# Designing a minibinder for a Kribbella SH3 domain-containing protein

The target is an SH3 domain-containing protein from Kribbella.

Target sequence: MSRLVNIGRVVAGTALAASSLAVINVSSAHAIDCSQSFPDNSPNSVLIAKPDSAYHTGPGAACAVKDHRSGQANILCYKFNEFGHRWFYARDLSTPNLTGWIWEGNTEGIAGVQPRRCGA

Starting binder: QSSAAVRELGAIYQLFVRKKSQLEKFRKSGKFPLYKQPSDEYAKELEGLSPEERAEFAKKLEEIAKSGDSLESEAAKDLLEILSNVIARQQ

Predicted structure:
């Protein structure tokens, strides 16, 4: 209840007072959960991140960026966010290891086995 | 095109119209598709803009998100999400 009014982006535009009115100025009464994590449902699935691609805490641009990585990462699973955009929950094995959410548009491609949906 | 901000979109007008059409189809189906069409066609168009152009389009899209009808607002928010992802990568 308290945050339904302000559920919008913590990082991006919804700081506009996501007031009770922001209640309805938004994606159909739901908001991106920026703290999602999932087990590996997609062994042998990999993506190639574009140079310096952002990995986020959740499957949306408004979720905080954890770090930026380039190149190959293991895909653990995928999800479509509230906009219907595909995001990969992926693990980049460079040092230090990073697991986070990368937007499909920030990938150059997928290799290996087709990934499975998160929670499937 | 119900608002002045839509008329000011210029170069990305066709992307906006395409996104509206896509979202209208989703509304008629009543559910998210198992696999939505790739966002990379939108990303490529937005990546081709200068950082200044992207910032200006973000501002226009925000205005449409606030002042447009339900479908226009949703399309603008969708494109803002994509644009923010492009900006986050490019620094």
């Amino acid at each position: 209840m308290s945050r339904l009014v302000n559920i919008g982006r913590v990082v991006a535009g919804t700081a506009l007072a996501a007031s009770s009115l922001a209640v309805i100025n938004v994606s159909s009464a739901h908001a991106i959960d920026c703290s999602q994590s999932f087990p590996d449902n997609s062994p042998n699935s990999v993506l190639i991140a574009k140079p310096d691609s952002a990995y986020h805490t959740g499957p949306g641009a408004a979720c905080a960026v954890k770090d930026h990585r380039s190149g190959q990462a293991n895909i653990l699973c995928y999800k479509f966010n509230e906009f219907g955009h595909r995001w990969f929950y992926a693990r980049d094995l460079s040092t230090p290891n990073l697991t986070g959410w990368i937007w499909e548009g920030n990938t150059e491609g997928i290799a290996g086995v087709q990934p499975r949906r998160c929670g499937a | 095109q119900s608002s002045a901000a839509v008329r000011e979109l210029g170069a990305i007008y066709q992307l906006f119209v395409r996104k509206k059409s896509q979202l209208e189809k989703f509304r008629k189906s009543g559910k998210f598709p198992l696999y939505k069409q790739p966002s990379d066609e939108y990303a490529k168009e937005l990546e081709g803009l200068s950082p200044e152009e992207r910032a200006e389009f973000a501002k226009k899209l925000e205005e449409i998100a606030k002042s447009g009808d339900s479908l226009e607002s949703e399309a603008a928010k969708d494109l803002l999400e994509i644009l923010s992802n492009v900006i986050a990568r490019q620094q």

Every statement about binding here rests on computed structures; neither structures nor outcomes were measured.

## Mutant 1

What does P38N+R89T do to the starting binder, our first template? Its loop residue Pro38 has no lasting target contact, while Arg89 in helix 4 rests against the target's Lys50, Ser53 and Asn106, hydrogen-bonding to Asn106.

The pair is predicted to weaken binding. No reliable complex emerges; threonine may lack arginine's reach, but either mutation could be responsible.

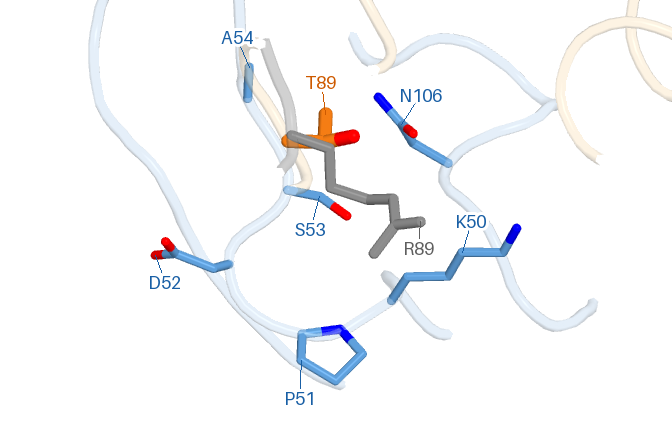
R89T on the template's pose near target Lys50, Ser53 and Asn106, with the old side chain gray, the new one orange and target residues blue. In every panel, a dashed line is a polar contact in that particular model; the text follows the consensus of the predictions, so the two can differ.

## Mutant 2

In binder helix 2, Ala43 touches target Trp103 and Glu47 forms a salt bridge with target Lys50. How does A43R+E47R fare?

Predicted binding weakens, and the binder's placement becomes uncertain. Arg47 would face a like charge, and Arg43 might crowd the tryptophan.

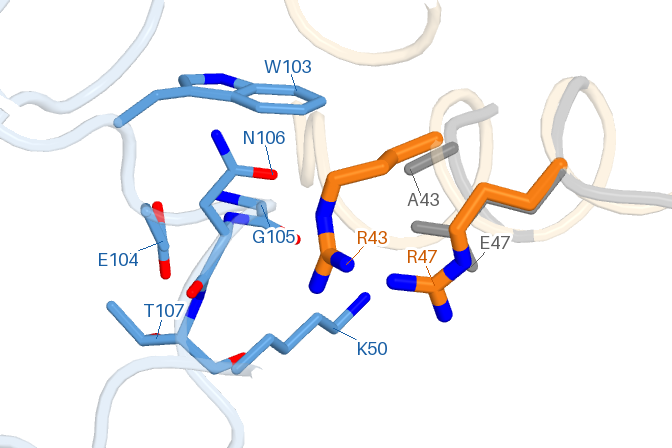
A43R+E47R on the template's pose, near target Lys50 and Trp103.

## Mutant 3

Glu81 in binder helix 4 lies against target Ala61, Phe83 and His85, hydrogen-bonding to Ala61's backbone and to target Asn81. What follows from E81D?

It is predicted to weaken binding, leaving no dependable pose. Aspartate keeps the charge but is one carbon shorter, so reach probably matters.

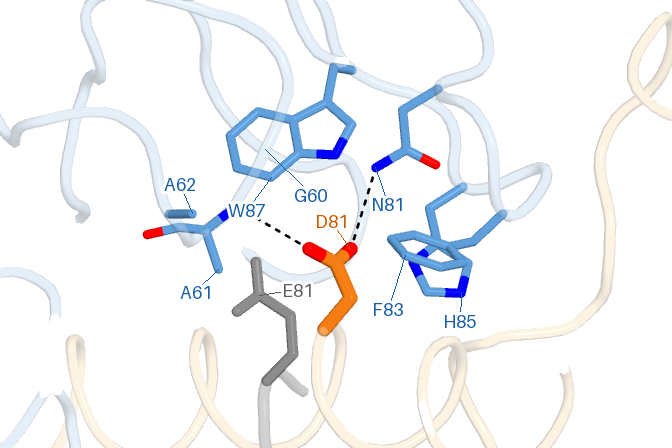
E81D near target Ala61, Asn81, Phe83 and His85.

## Mutant 4

What happens when E47F puts an aromatic ring in place of the glutamate paired with target Lys50?

Weaker binding is predicted, with the docking unresolved. Phenylalanine cannot form the salt bridge, which likely helps position helix 2.

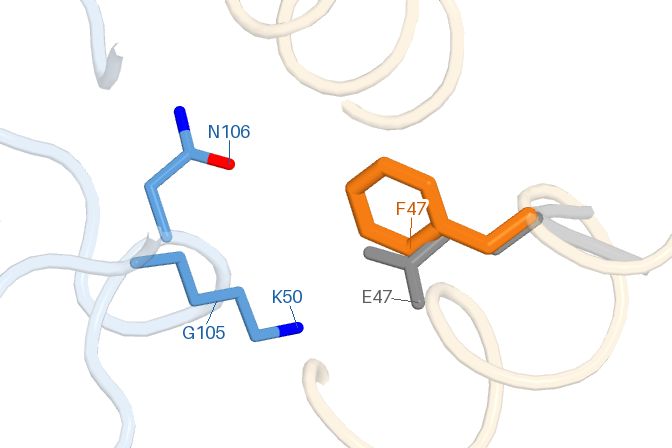
E47F on the template's pose, near target Lys50.

## Mutant 5

Binder Glu81 both hydrogen-bonds and nestles against target Ala61, Phe83 and His85. What is the effect of E81M?

The mutation is predicted to weaken binding, and the complex is ill-defined. Methionine has length but no carboxylate, suggesting that this site needs polar bonding as well as reach.

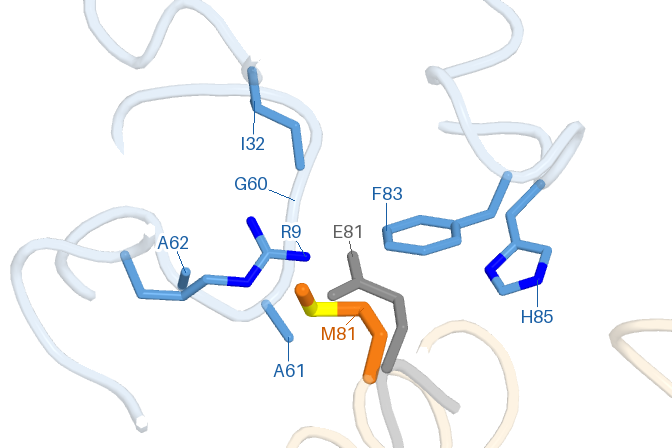
E81M on the template's pose, near target Ala61, Phe83 and His85.

## Mutant 6

E47R+E81L replaces the binder glutamates that bond to target Lys50 and Ala61. How does it compare with the template?

Binding is predicted to weaken, with no trustworthy placement. Losing either carboxylate could account for this.

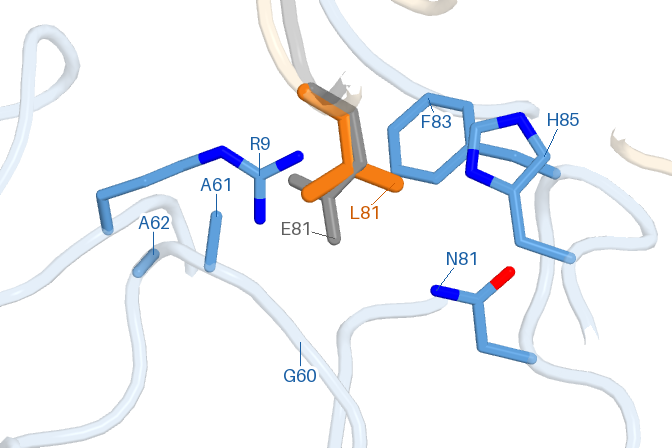
E81L on the template's pose, near target Ala61, Phe83 and His85.

## Mutant 7

Binder Pro38 sits in a loop without persistent target contacts. What does P38I do?

It is predicted to weaken binding and leaves the pose uncertain. Contacts do not explain this; proline's rigidity may help shape the loop.

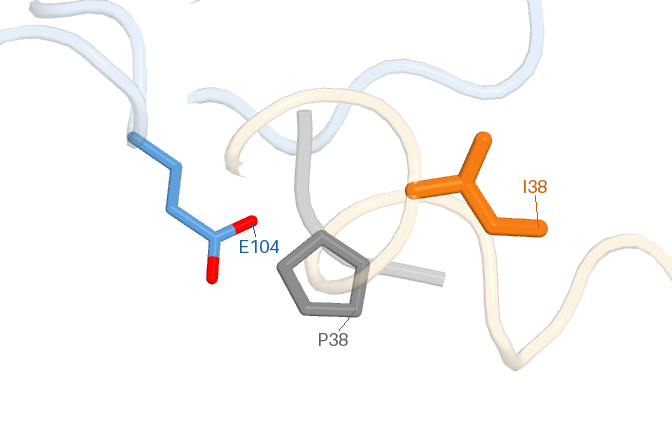
P38I on the template's pose, near target Glu104.

## Mutant 8

What comes of A43E+E81D, which enlarges the alanine against target Trp103 and shortens the glutamate bonded to target Ala61?

The prediction is weaker binding, without a settled complex. E81D had that effect alone, so A43E's own contribution is unknown.

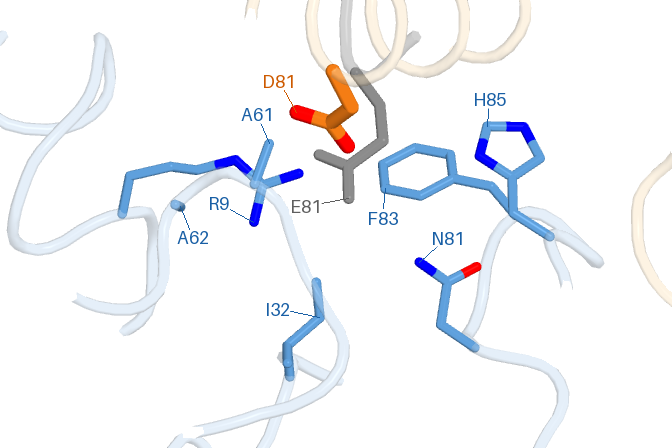
E81D on the template's pose, near target Ala61, Phe83 and His85.

## Mutant 9

Binder Arg89 lies along target Lys50 and Ser53 and hydrogen-bonds to Asn106. How does R89M perform?

This mutant is predicted to weaken binding, and its docking is unreliable. Methionine mimics arginine's nonpolar stem, so the polar tip is probably what is missed.

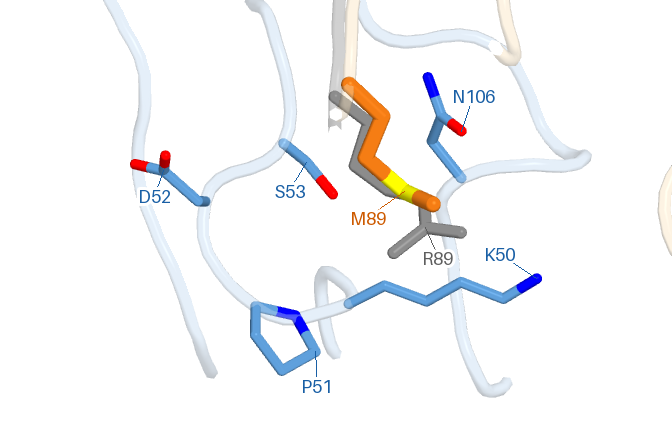
R89M near target Lys50, Ser53 and Asn106.

## Mutant 10

In binder helix 4, Asp78 hydrogen-bonds to target His85, which Glu81 also touches. What does D78A+E81S do?

Together they are predicted to weaken binding, with no clear pose. Alanine cannot keep Asp78's bond and serine likely falls short of Glu81's partners, but their effects cannot be separated.

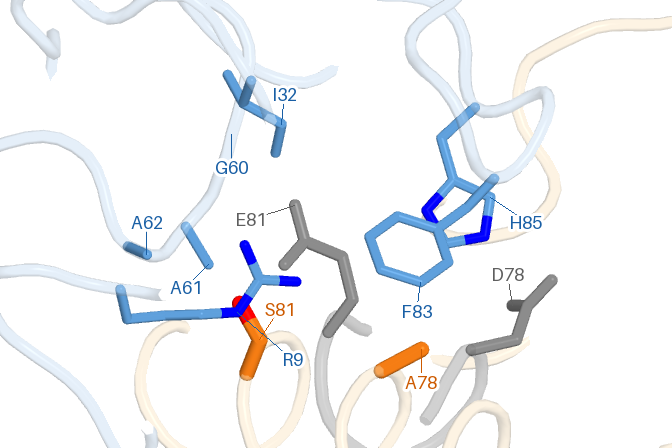
D78A+E81S on the template's pose, near target Ala61, Phe83 and His85.

## Mutant 11

The binder's loop residue Ser39 touches target Trp103, and Glu47 pairs with target Lys50. Where does S39M+E47N lead?

Predicted binding is weaker and the arrangement doubtful. Like the other replacements at 47, asparagine gives up the negative charge, though the bulkier Met39 may contribute.

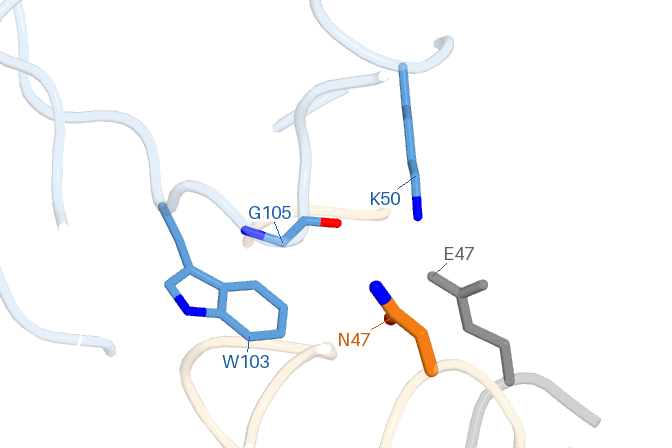
E47N on the template's pose, near target Lys50 and Trp103.

## Mutant 12

Leu80 in binder helix 4 makes no sustained contact with the target. What does L80Y do?

It is predicted to strengthen binding, and this mutant becomes the template. Tyr80 has no sustained contact either, but the binder shifts and its Asn85 gains a backbone hydrogen bond to target Asn106. The benefit appears indirect, and the contacts leave its cause unclear.

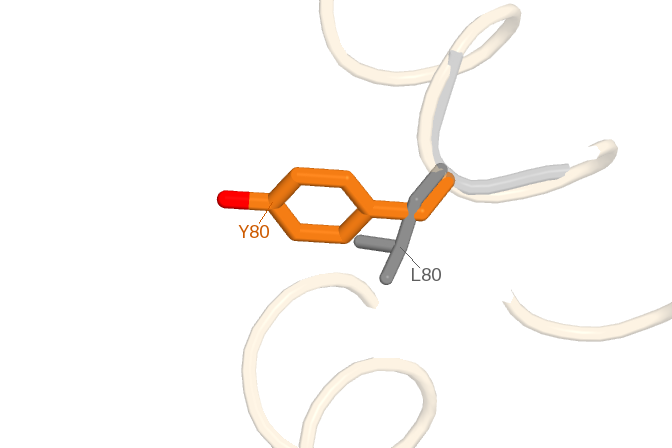
L80Y with the old binder laid onto the new pose, and no target residue near enough to draw.

## Mutant 13

In the template's helix 4, Glu72 has no regular target contact, while Asp78 touches target Phe83 and hydrogen-bonds to His85. What results from E72L+D78H?

The pair is predicted to weaken binding greatly, leaving no credible pose. A bulkier histidine may fit poorly beside His85, although E72L could also matter.

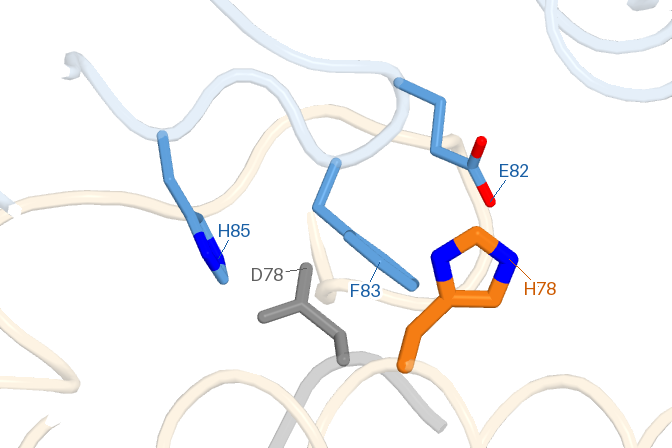
D78H on the template's pose, near target Phe83 and His85.

## Mutant 14

Lys77 in binder helix 4 only grazes target Phe83, while Arg89 meets target Lys50, Ser53 and Asn106. How does K77L+R89E fare?

A large weakening of binding is predicted, with the placement unresolved. Glutamate, like threonine and methionine, lacks arginine's long, hydrogen-bond-donating side chain. That may be the cause, but K77L is not tested alone.

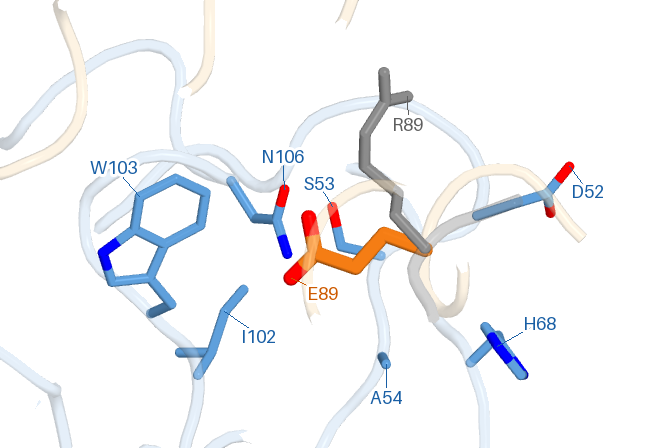
R89E on the template's pose, near target Asp52, Ser53 and Asn106.

## Mutant 15

Asn85 in binder helix 4 sits against target Ala61, Trp87 and Trp103, with a backbone hydrogen bond to Asn106. What is the effect of N85M?

It is predicted to weaken binding, and the pose becomes unreliable. Although the neighbors are largely nonpolar, the space may be too tight for methionine.

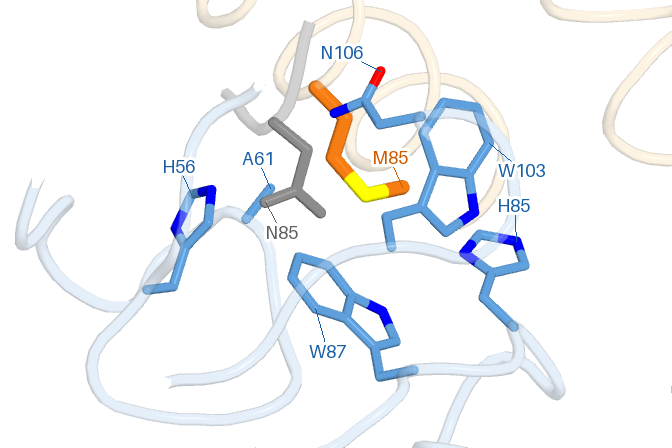
N85M near target Ala61, Trp87 and Trp103.

## Mutant 16

Neither Phe26 in binder helix 1 nor the loop residue Lys36 holds a lasting target contact in this template. What does F26W+K36R do?

The pair is predicted to strengthen binding greatly and is carried forward. Trp26 lies against target Phe83 and Gly84. Arg36 rests on target Phe80 and forms a salt bridge with Glu104, despite the like-charged target Arg86 nearby.

The binder shifts again. Its Gln37 gains a backbone-to-backbone hydrogen bond with target Gly84, and its Ser39 touches target His85 and hydrogen-bonds to Trp103, while Asn85 loses its bond to target Asn106. Tryptophan's larger ring and arginine's flat, charged tip plausibly extend the interface, but neither can be credited alone.

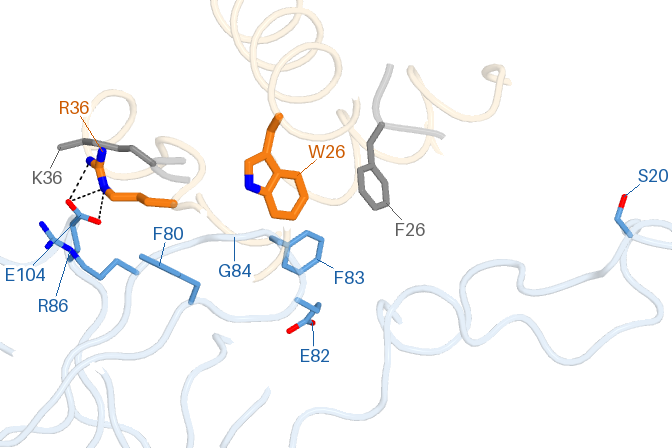
F26W+K36R near target Phe80, Phe83, Gly84, Arg86 and Glu104.

## What this target wants from a binder

The best design carries F26W+K36R+L80Y. It has a confidently modelled interface and is predicted to bind far more strongly than the starting binder.

Final sequence: QSSAAVRELGAIYQLFVRKKSQLEKWRKSGKFPLYRQPSDEYAKELEGLSPEERAEFAKKLEEIAKSGDSLESEAAKDLYEILSNVIARQQ

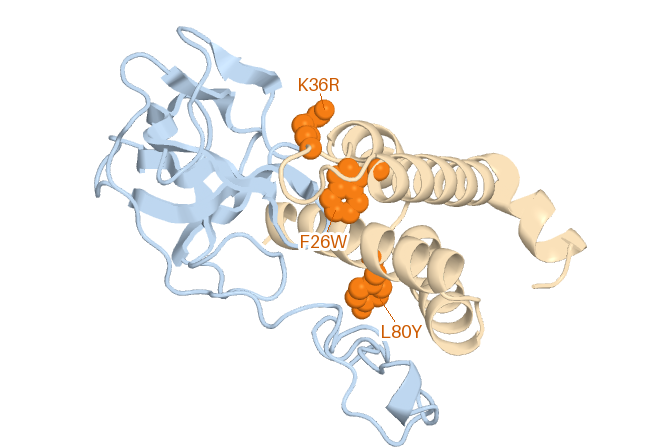
The final complex, with the target pale blue, the binder pale orange and side chains that differ from the start as orange spheres.

The predictions favor a binder that covers target Trp103, here with Ser39, Ala43, Ile82, Asn85 and Val86, and surrounds that patch with well-matched polar groups. Binder position 81 suits glutamate, with both the reach and the carboxylate to bond to target Ala61's backbone. Position 47 suits an acid facing target Lys50. Position 89 suits arginine, which in the final model hydrogen-bonds to the backbone of target Pro51. Asp78 beside target His85 also looks worth keeping, though it is only changed in pairs.

They also favor binder Trp26 and Arg36 together, against the target's Phe80 to Gly84 stretch and Glu104, and binder Tyr80, which touches target Leu4 in the final model. They argue against shortening Glu81, replacing Glu47, Glu81, Asn85 or Arg89 with nonpolar side chains, and assuming that a residue without target contacts, such as Pro38, is free to change.